A tryptophan on a strand, close to a helix lined with acidic side chains, marks this site on an MmcQ/YjbR family DNA-binding protein from a Chloroflexota bacterium. The binder is a nanobody. All structures and binding outcomes here are computed, and none is measured.

Target: MNRNDVADLCESLPGSWPDSPWGEDDLVYKLGNRNADGKGGKIFCFVGGGSTGSRPHAISLKADPAIVPALHQQYEAVTFPSYLNKSHWVAITLESDLPDDELEELIVDSYERILSSFSKKQQRLIRGAE

Starting nanobody: EVQLVESGGGLVQAGGSLRLFCAASGFTDNSAAMAWLRQAPGKRREWVALINRRGWTLYADSVKDRFTISRDNAKNTVSLQMNSLKPEDTAIYFCARKLPYGEYLWGQGTQVTVSS

The two are predicted to dock like this:
Amino acid sequence: MNRNDVADLCESLPGSWPDSPWGEDDLVYKLGNRNADGKGGKIFCFVGGGSTGSRPHAISLKADPAIVPALHQQYEAVTFPSYLNKSHWVAITLESDLPDDELEELIVDSYERILSSFSKKQQRLIRGAE
Amino acid sequence: EVQLVESGGGLVQAGGSLRLFCAASGFTDNSAAMAWLRQAPGKRREWVALINRRGWTLYADSVKDRFTISRDNAKNTVSLQMNSLKPEDTAIYFCARKLPYGEYLWGQGTQVTVSS
């Protein structure tokens, strides 16, 4: 999966919406209500910019802290995020040794972990269940 | 200008199968994620399945391995194959197009009734 495949998957998830909180090339996907100023919500995936420069593109996902050490040990693709809690977030280098089906599962798991941080009423609204 | 029209609903006995269809018209861009949702009598509406423009799918746990969502981009149609139907699958089924900020554009729905 490349960066655009990840963005397409994130976009398809119920209630997800894109934001660029740090500039045009700084794509994130969020859950929860947008504030009147177009902000708010909680991030479940940092997709980042469309440029790959001299380094492979990486995304950041929220993960179960119980499995984070094992992910780092199993996959070269899994690295530490720069400005996020390293116990709860992982950076994932795209097009590396992490299989696509496991990357998809990690993206959906990040979505579900962020979703679960909302009240049950808010979870229903986010998923389109009134 | 934009319309979603569901069809293929009906009455079926438990264990049976149905195939729902959704015809989409008035869209200038066929790249949006499409979904099926349902609302049972006296219940809140719930999502059932979704499909993105590349064919990636996600299912609610209650229908996983029994229902299959598919799309035909050339015909602007989305379908839901429903196998091994149970009485709890009785609902109005809605086709939906995902909008950028998490909302959906809905069709009118089609009734599915599963008798025991």

Numbering runs sequentially along each chain, without an antibody scheme. The nanobody's CDR2 lies along the target helix carrying D5, D8 and S12, while CDR3 reaches from target E11 to that tryptophan, W17. Each round makes substitutions in the baseline, the best nanobody so far.

Can you tell whether K98E improves the nanobody's predicted affinity?

Result: No, predicted affinity drops sharply. In CDR3, K98 forms a salt bridge with target E11 and hydrogen bonds to the backbone of E11 and S16. The variant has no reliable pose, probably because glutamate repels E11 and cannot donate those bonds.

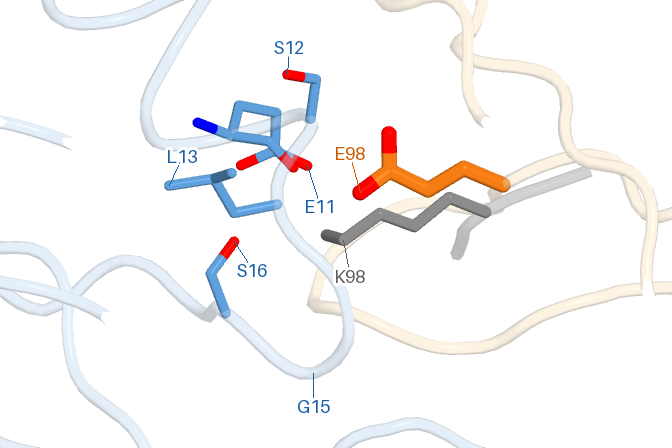
K98E overlaid on the baseline pose, with the old side chain gray, the new one orange, and target residues including E11 and S16 blue. In every panel, a dashed line is a polar contact in that particular model; only those that persist from model to model count as bonds in the text.

True or false: would W56R/K98R cost the nanobody some predicted binding?

Result: True, much of the predicted binding is lost, and no dependable pose remains. CDR2's W56 normally covers target L9, L13 and V108 and hydrogen bonds to E104. Arginine may suit that hydrophobic patch poorly, or fit less well than lysine at binder position 98.

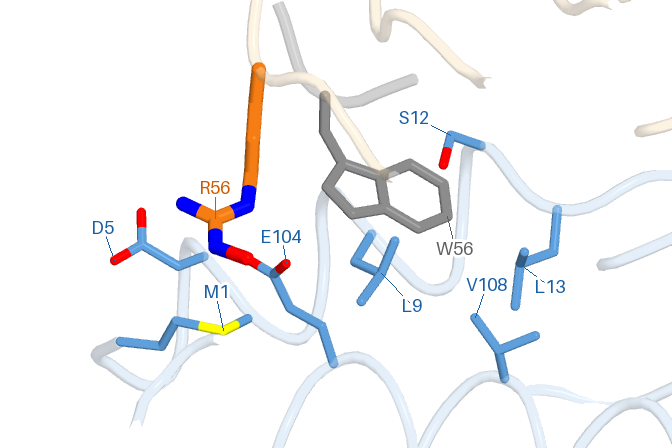
W56R beside target L9, L13, E104 and V108.

Does L50V/L58R strengthen or weaken the modelled complex?

Result: It weakens the modelled complex, leaving its arrangement uncertain. In CDR2, L50 rests against target S12 and P14, while L58 grazes target L13. Valine may be too short, or arginine unwelcome beside a nonpolar surface.

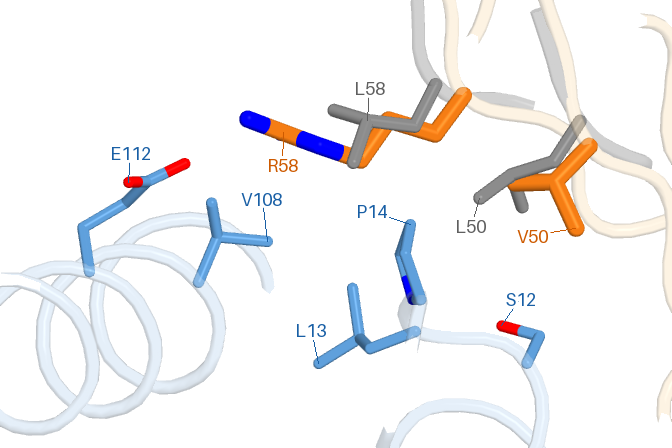
L50V/L58R near target S12, L13, P14 and V108.

Does R54Y/P100S do anything to predicted binding at all?

Result: Yes, predicted binding weakens greatly, with no convincing pose. CDR2's R54 forms salt bridges with target D5 and D8, which tyrosine cannot replace. CDR3's P100 has no lasting contact, although removing proline could also loosen its loop.

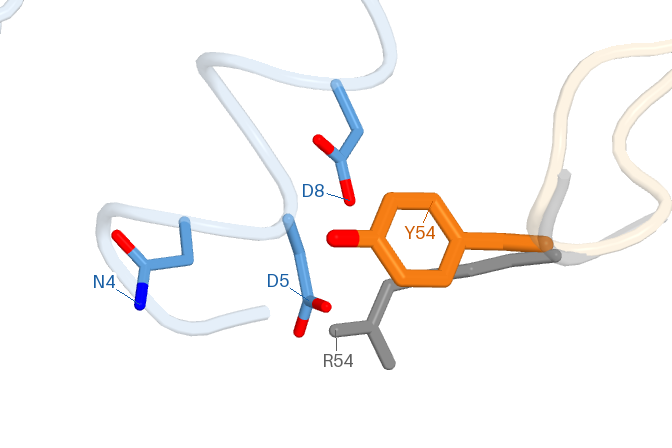
R54Y overlaid on the baseline pose, near target N4, D5 and D8.

Would you say that L50I improves predicted affinity?

Result: No, predicted affinity is about steady, and the baseline keeps leucine. Isoleucine meets the same target residues, S12 and P14, suggesting that this spot accepts different branching in a hydrophobic side chain of equal size.

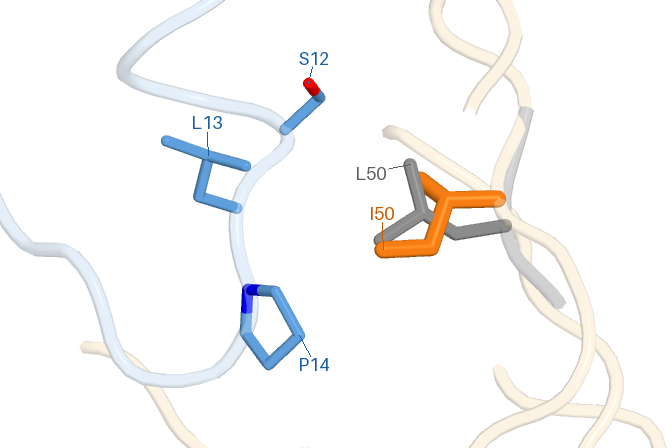
L50I beside target S12, L13 and P14.

True or false: would Y101F give up some predicted binding?

Result: False; predicted binding is retained at about the same level, and tyrosine stays. Either ring at this CDR3 position lies against target W17 and R34, so the hydroxyl appears dispensable.

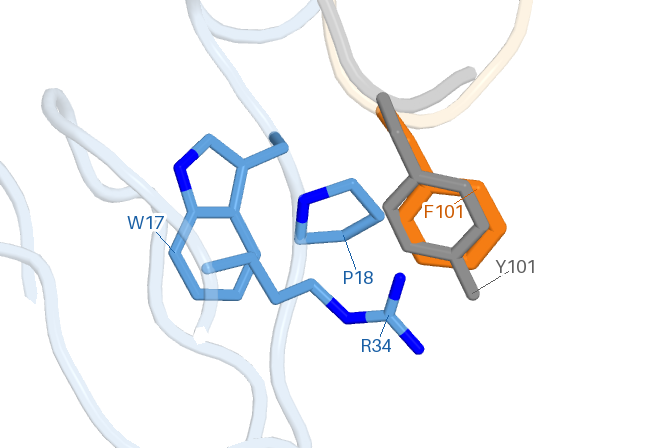
Y101F beside target W17, P18 and R34.

Is the modelled complex stronger or weaker with R54D/L58M?

Result: The modelled complex is far weaker and has no settled pose. Aspartate puts a negative charge where binder R54 pairs with target D5 and D8. Repulsion is a likely cause, though the effect of methionine at binder position 58, near target L13, cannot be separated.

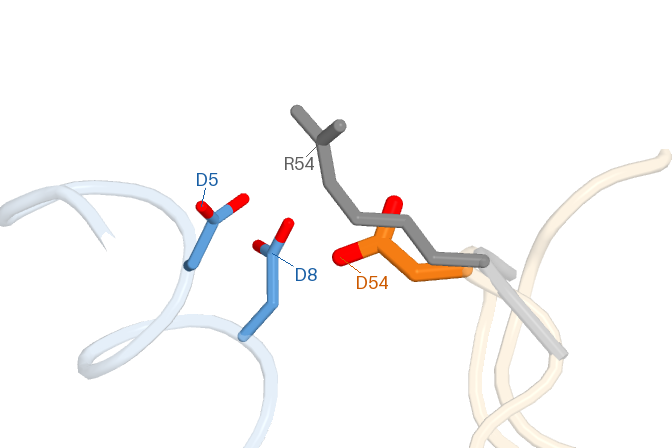
R54D overlaid on the baseline pose, near target D5 and D8.

Does L58W/K98Y make any difference to predicted binding?

Result: Yes, predicted binding falls steeply, and the nanobody cannot be placed reliably. Tyrosine cannot reproduce the salt bridge from binder K98 to target E11. Tryptophan may also crowd the spot where binder L58 only brushes target L13.

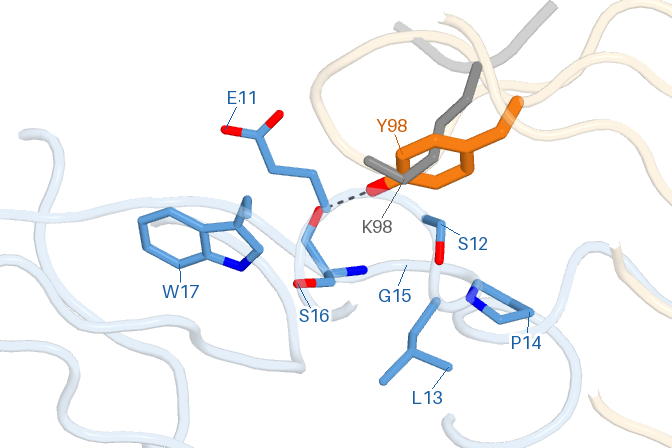
K98Y among target E11, S12, S16 and W17.

Can you tell whether A33S improves predicted affinity?

Result: Yes, predicted affinity improves, and A33S joins the baseline. Serine keeps this CDR1 position against target S12 and adds a hydrogen bond to target E11, plausibly because a small hydroxyl fits beside the carboxylate. Elsewhere, binder N52 gains a hydrogen bond to the target's D8 backbone, while framework W47 loses contact with target R127.

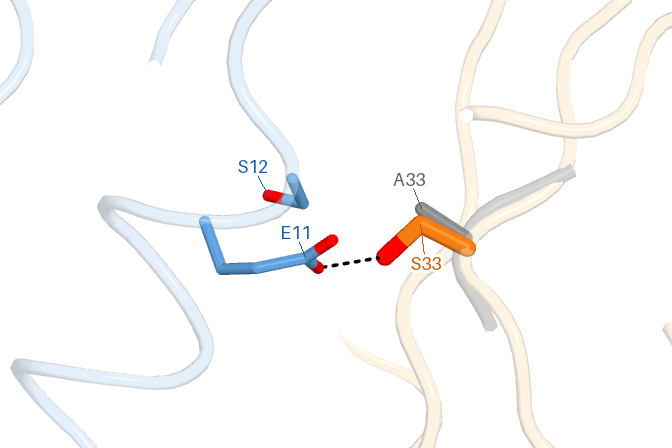
A33S beside target E11 and S12.

True or false: would Y101W/G102Y cost some predicted binding?

Result: True, and the predicted loss is large. Tryptophan still meets target W17 and R34, and the new tyrosine lies against target G15 and W17, where glycine only skims G15 and S16. Binder W106 loses its contact with target G128. These contacts do not explain so large a drop, although extra bulk or the loss of glycine might strain CDR3.

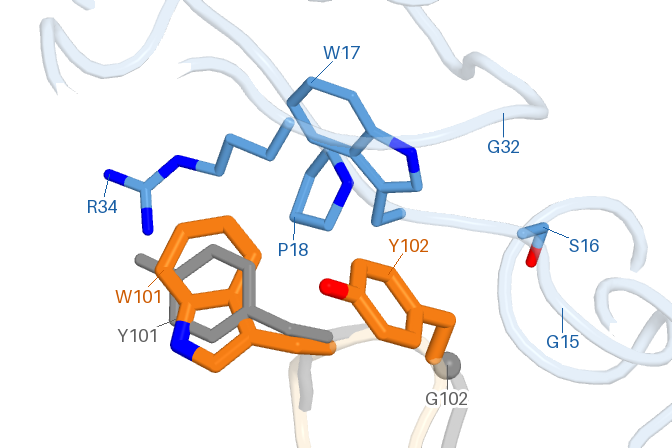
Y101W/G102Y near target G15, S16, W17 and R34.

Does R54D/P100D strengthen or weaken the modelled complex?

Result: It weakens the modelled complex severely, and no trustworthy pose emerges. Aspartate again replaces the arginine that pairs with target D5 and D8, while a second replaces the proline lightly touching target S16, W17 and P18. The recurring loss points toward binder R54, without isolating it.

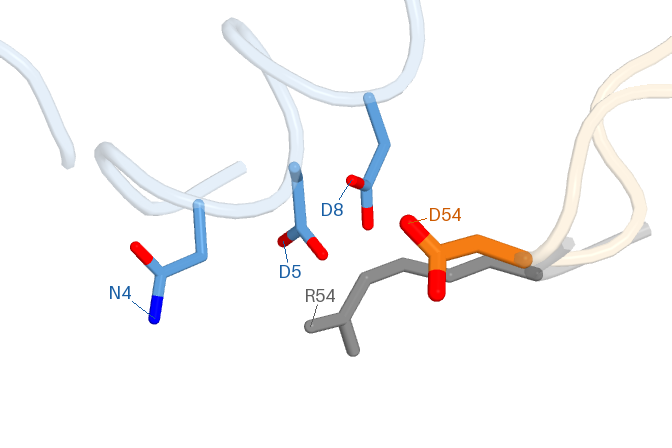
R54D overlaid on the baseline pose, beside target N4, D5 and D8.

Does L99E/P100R do anything to predicted binding?

Result: Yes, predicted binding strengthens, and both CDR3 substitutions enter the baseline. Binder R100 settles against target P18, which proline only grazes, while position 99 has no lasting contact before or after. Binder W47, K98 and Y104 also gain packing against target P14, S16 and G128, respectively. Arginine's reach or a reshaped loop may help, but neither substitution can take sole credit.

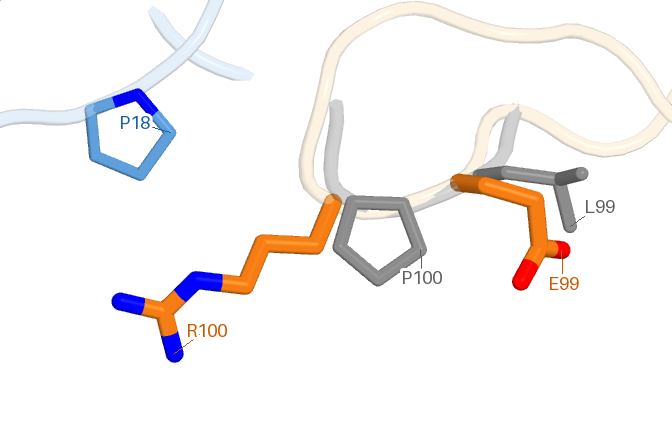
L99E/P100R with target P18.

Would you expect S31T/Y101D to improve affinity?

Result: No, predicted affinity drops a long way. Position 31 in CDR1 makes no steady contact either way, whereas aspartate at 101 scarcely reaches target W17 and R34. Binder L58, K98 and R100 also lose packing against target V108, S16 and P18, respectively. The missing ring seems the likelier cause.

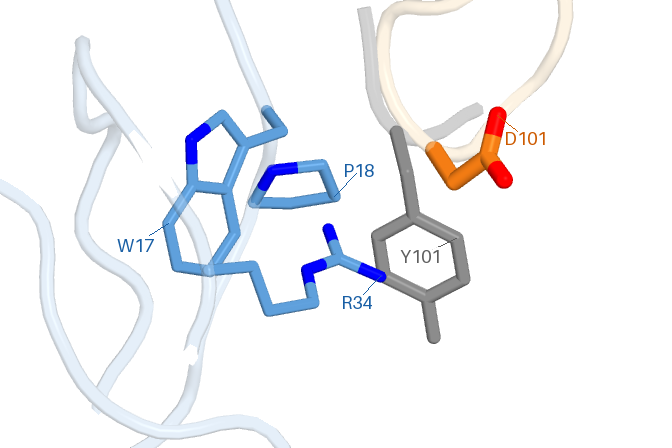
Y101D beside target W17, P18 and R34.

True or false: would N30S/Y101D reduce predicted binding?

Result: True, predicted binding is greatly reduced. Neither residue at CDR1 position 30 holds a contact, and aspartate again only skims target W17 and R34. Binder K98 and Y104 lose packing against target S16 and G128, respectively. A negative charge near target R34 apparently cannot replace a broad aromatic face.

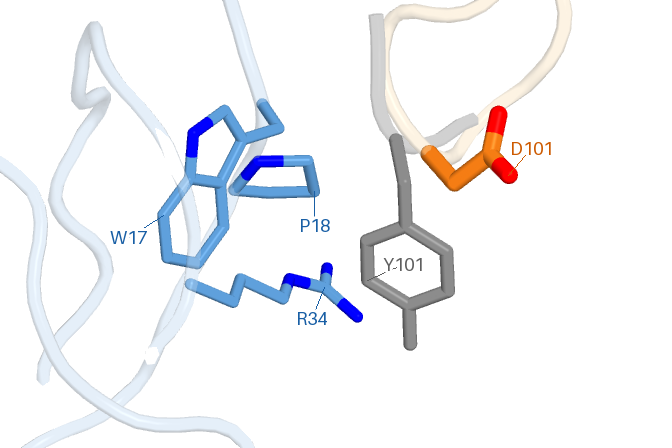
Y101D with target W17, P18 and R34.

Does R54Q/E103D make the modelled complex stronger or weaker?

Result: The modelled complex is much weaker, with no clear pose. Glutamine can donate hydrogen bonds but lacks the charge for binder R54's salt bridges to target D5 and D8. CDR3's E103 has no steady contact, so the lost arginine is the main suspect, though an effect on loop shape remains possible.

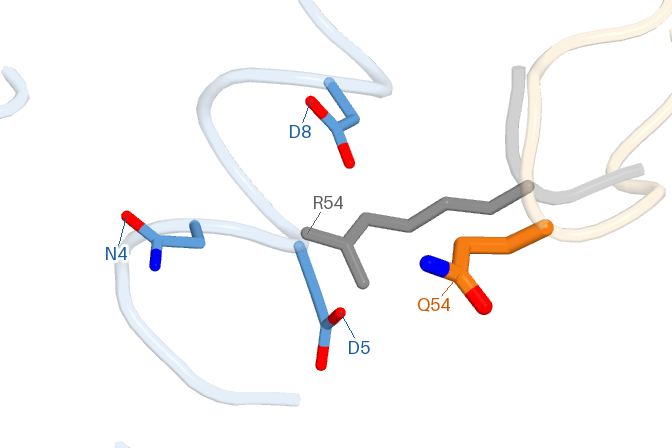
R54Q overlaid on the baseline pose, near target N4, D5 and D8.

The best design overall carries A33S/L99E/P100R. It is predicted to bind far better than the starting nanobody, with moderate confidence in the modelled interface.

Final nanobody: EVQLVESGGGLVQAGGSLRLFCAASGFTDNSASMAWLRQAPGKRREWVALINRRGWTLYADSVKDRFTISRDNAKNTVSLQMNSLKPEDTAIYFCARKERYGEYLWGQGTQVTVSS

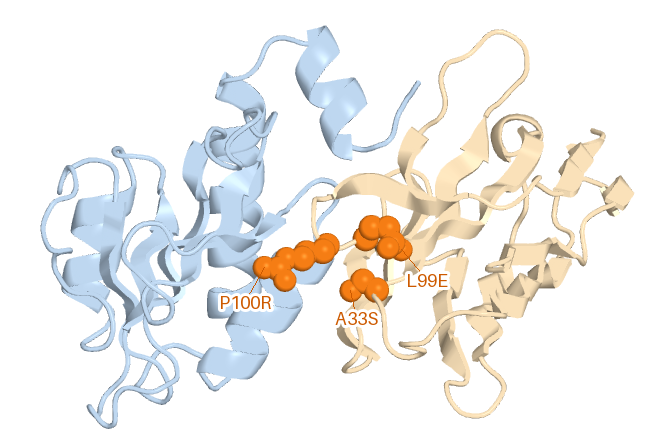
The whole final complex, with the target pale blue, the nanobody pale orange and the A33S/L99E/P100R side chains as orange spheres.

The predictions favor a binder that meets the target's acidic helix with positive charges and hydrogen bond donors: lysine at 98 and serine at 33 for target E11, and arginine at 54 for target D5 and D8. Alongside these, the favored design keeps tryptophan at 56 over target L9, L13 and V108, while either leucine or isoleucine serves at 50. In CDR3, the predictions favor tyrosine or phenylalanine at 101 against target W17 and R34, together with the binder's E99/R100 pair, whose arginine reaches target P18.

The clearest thing to avoid is glutamate at binder position 98. On the less direct evidence of paired substitutions, the predictions also discourage other replacements for the binder's K98, giving up R54 or W56, aspartate at 101, valine at 50 combined with arginine at 58, and enlarging 101 and 102 together.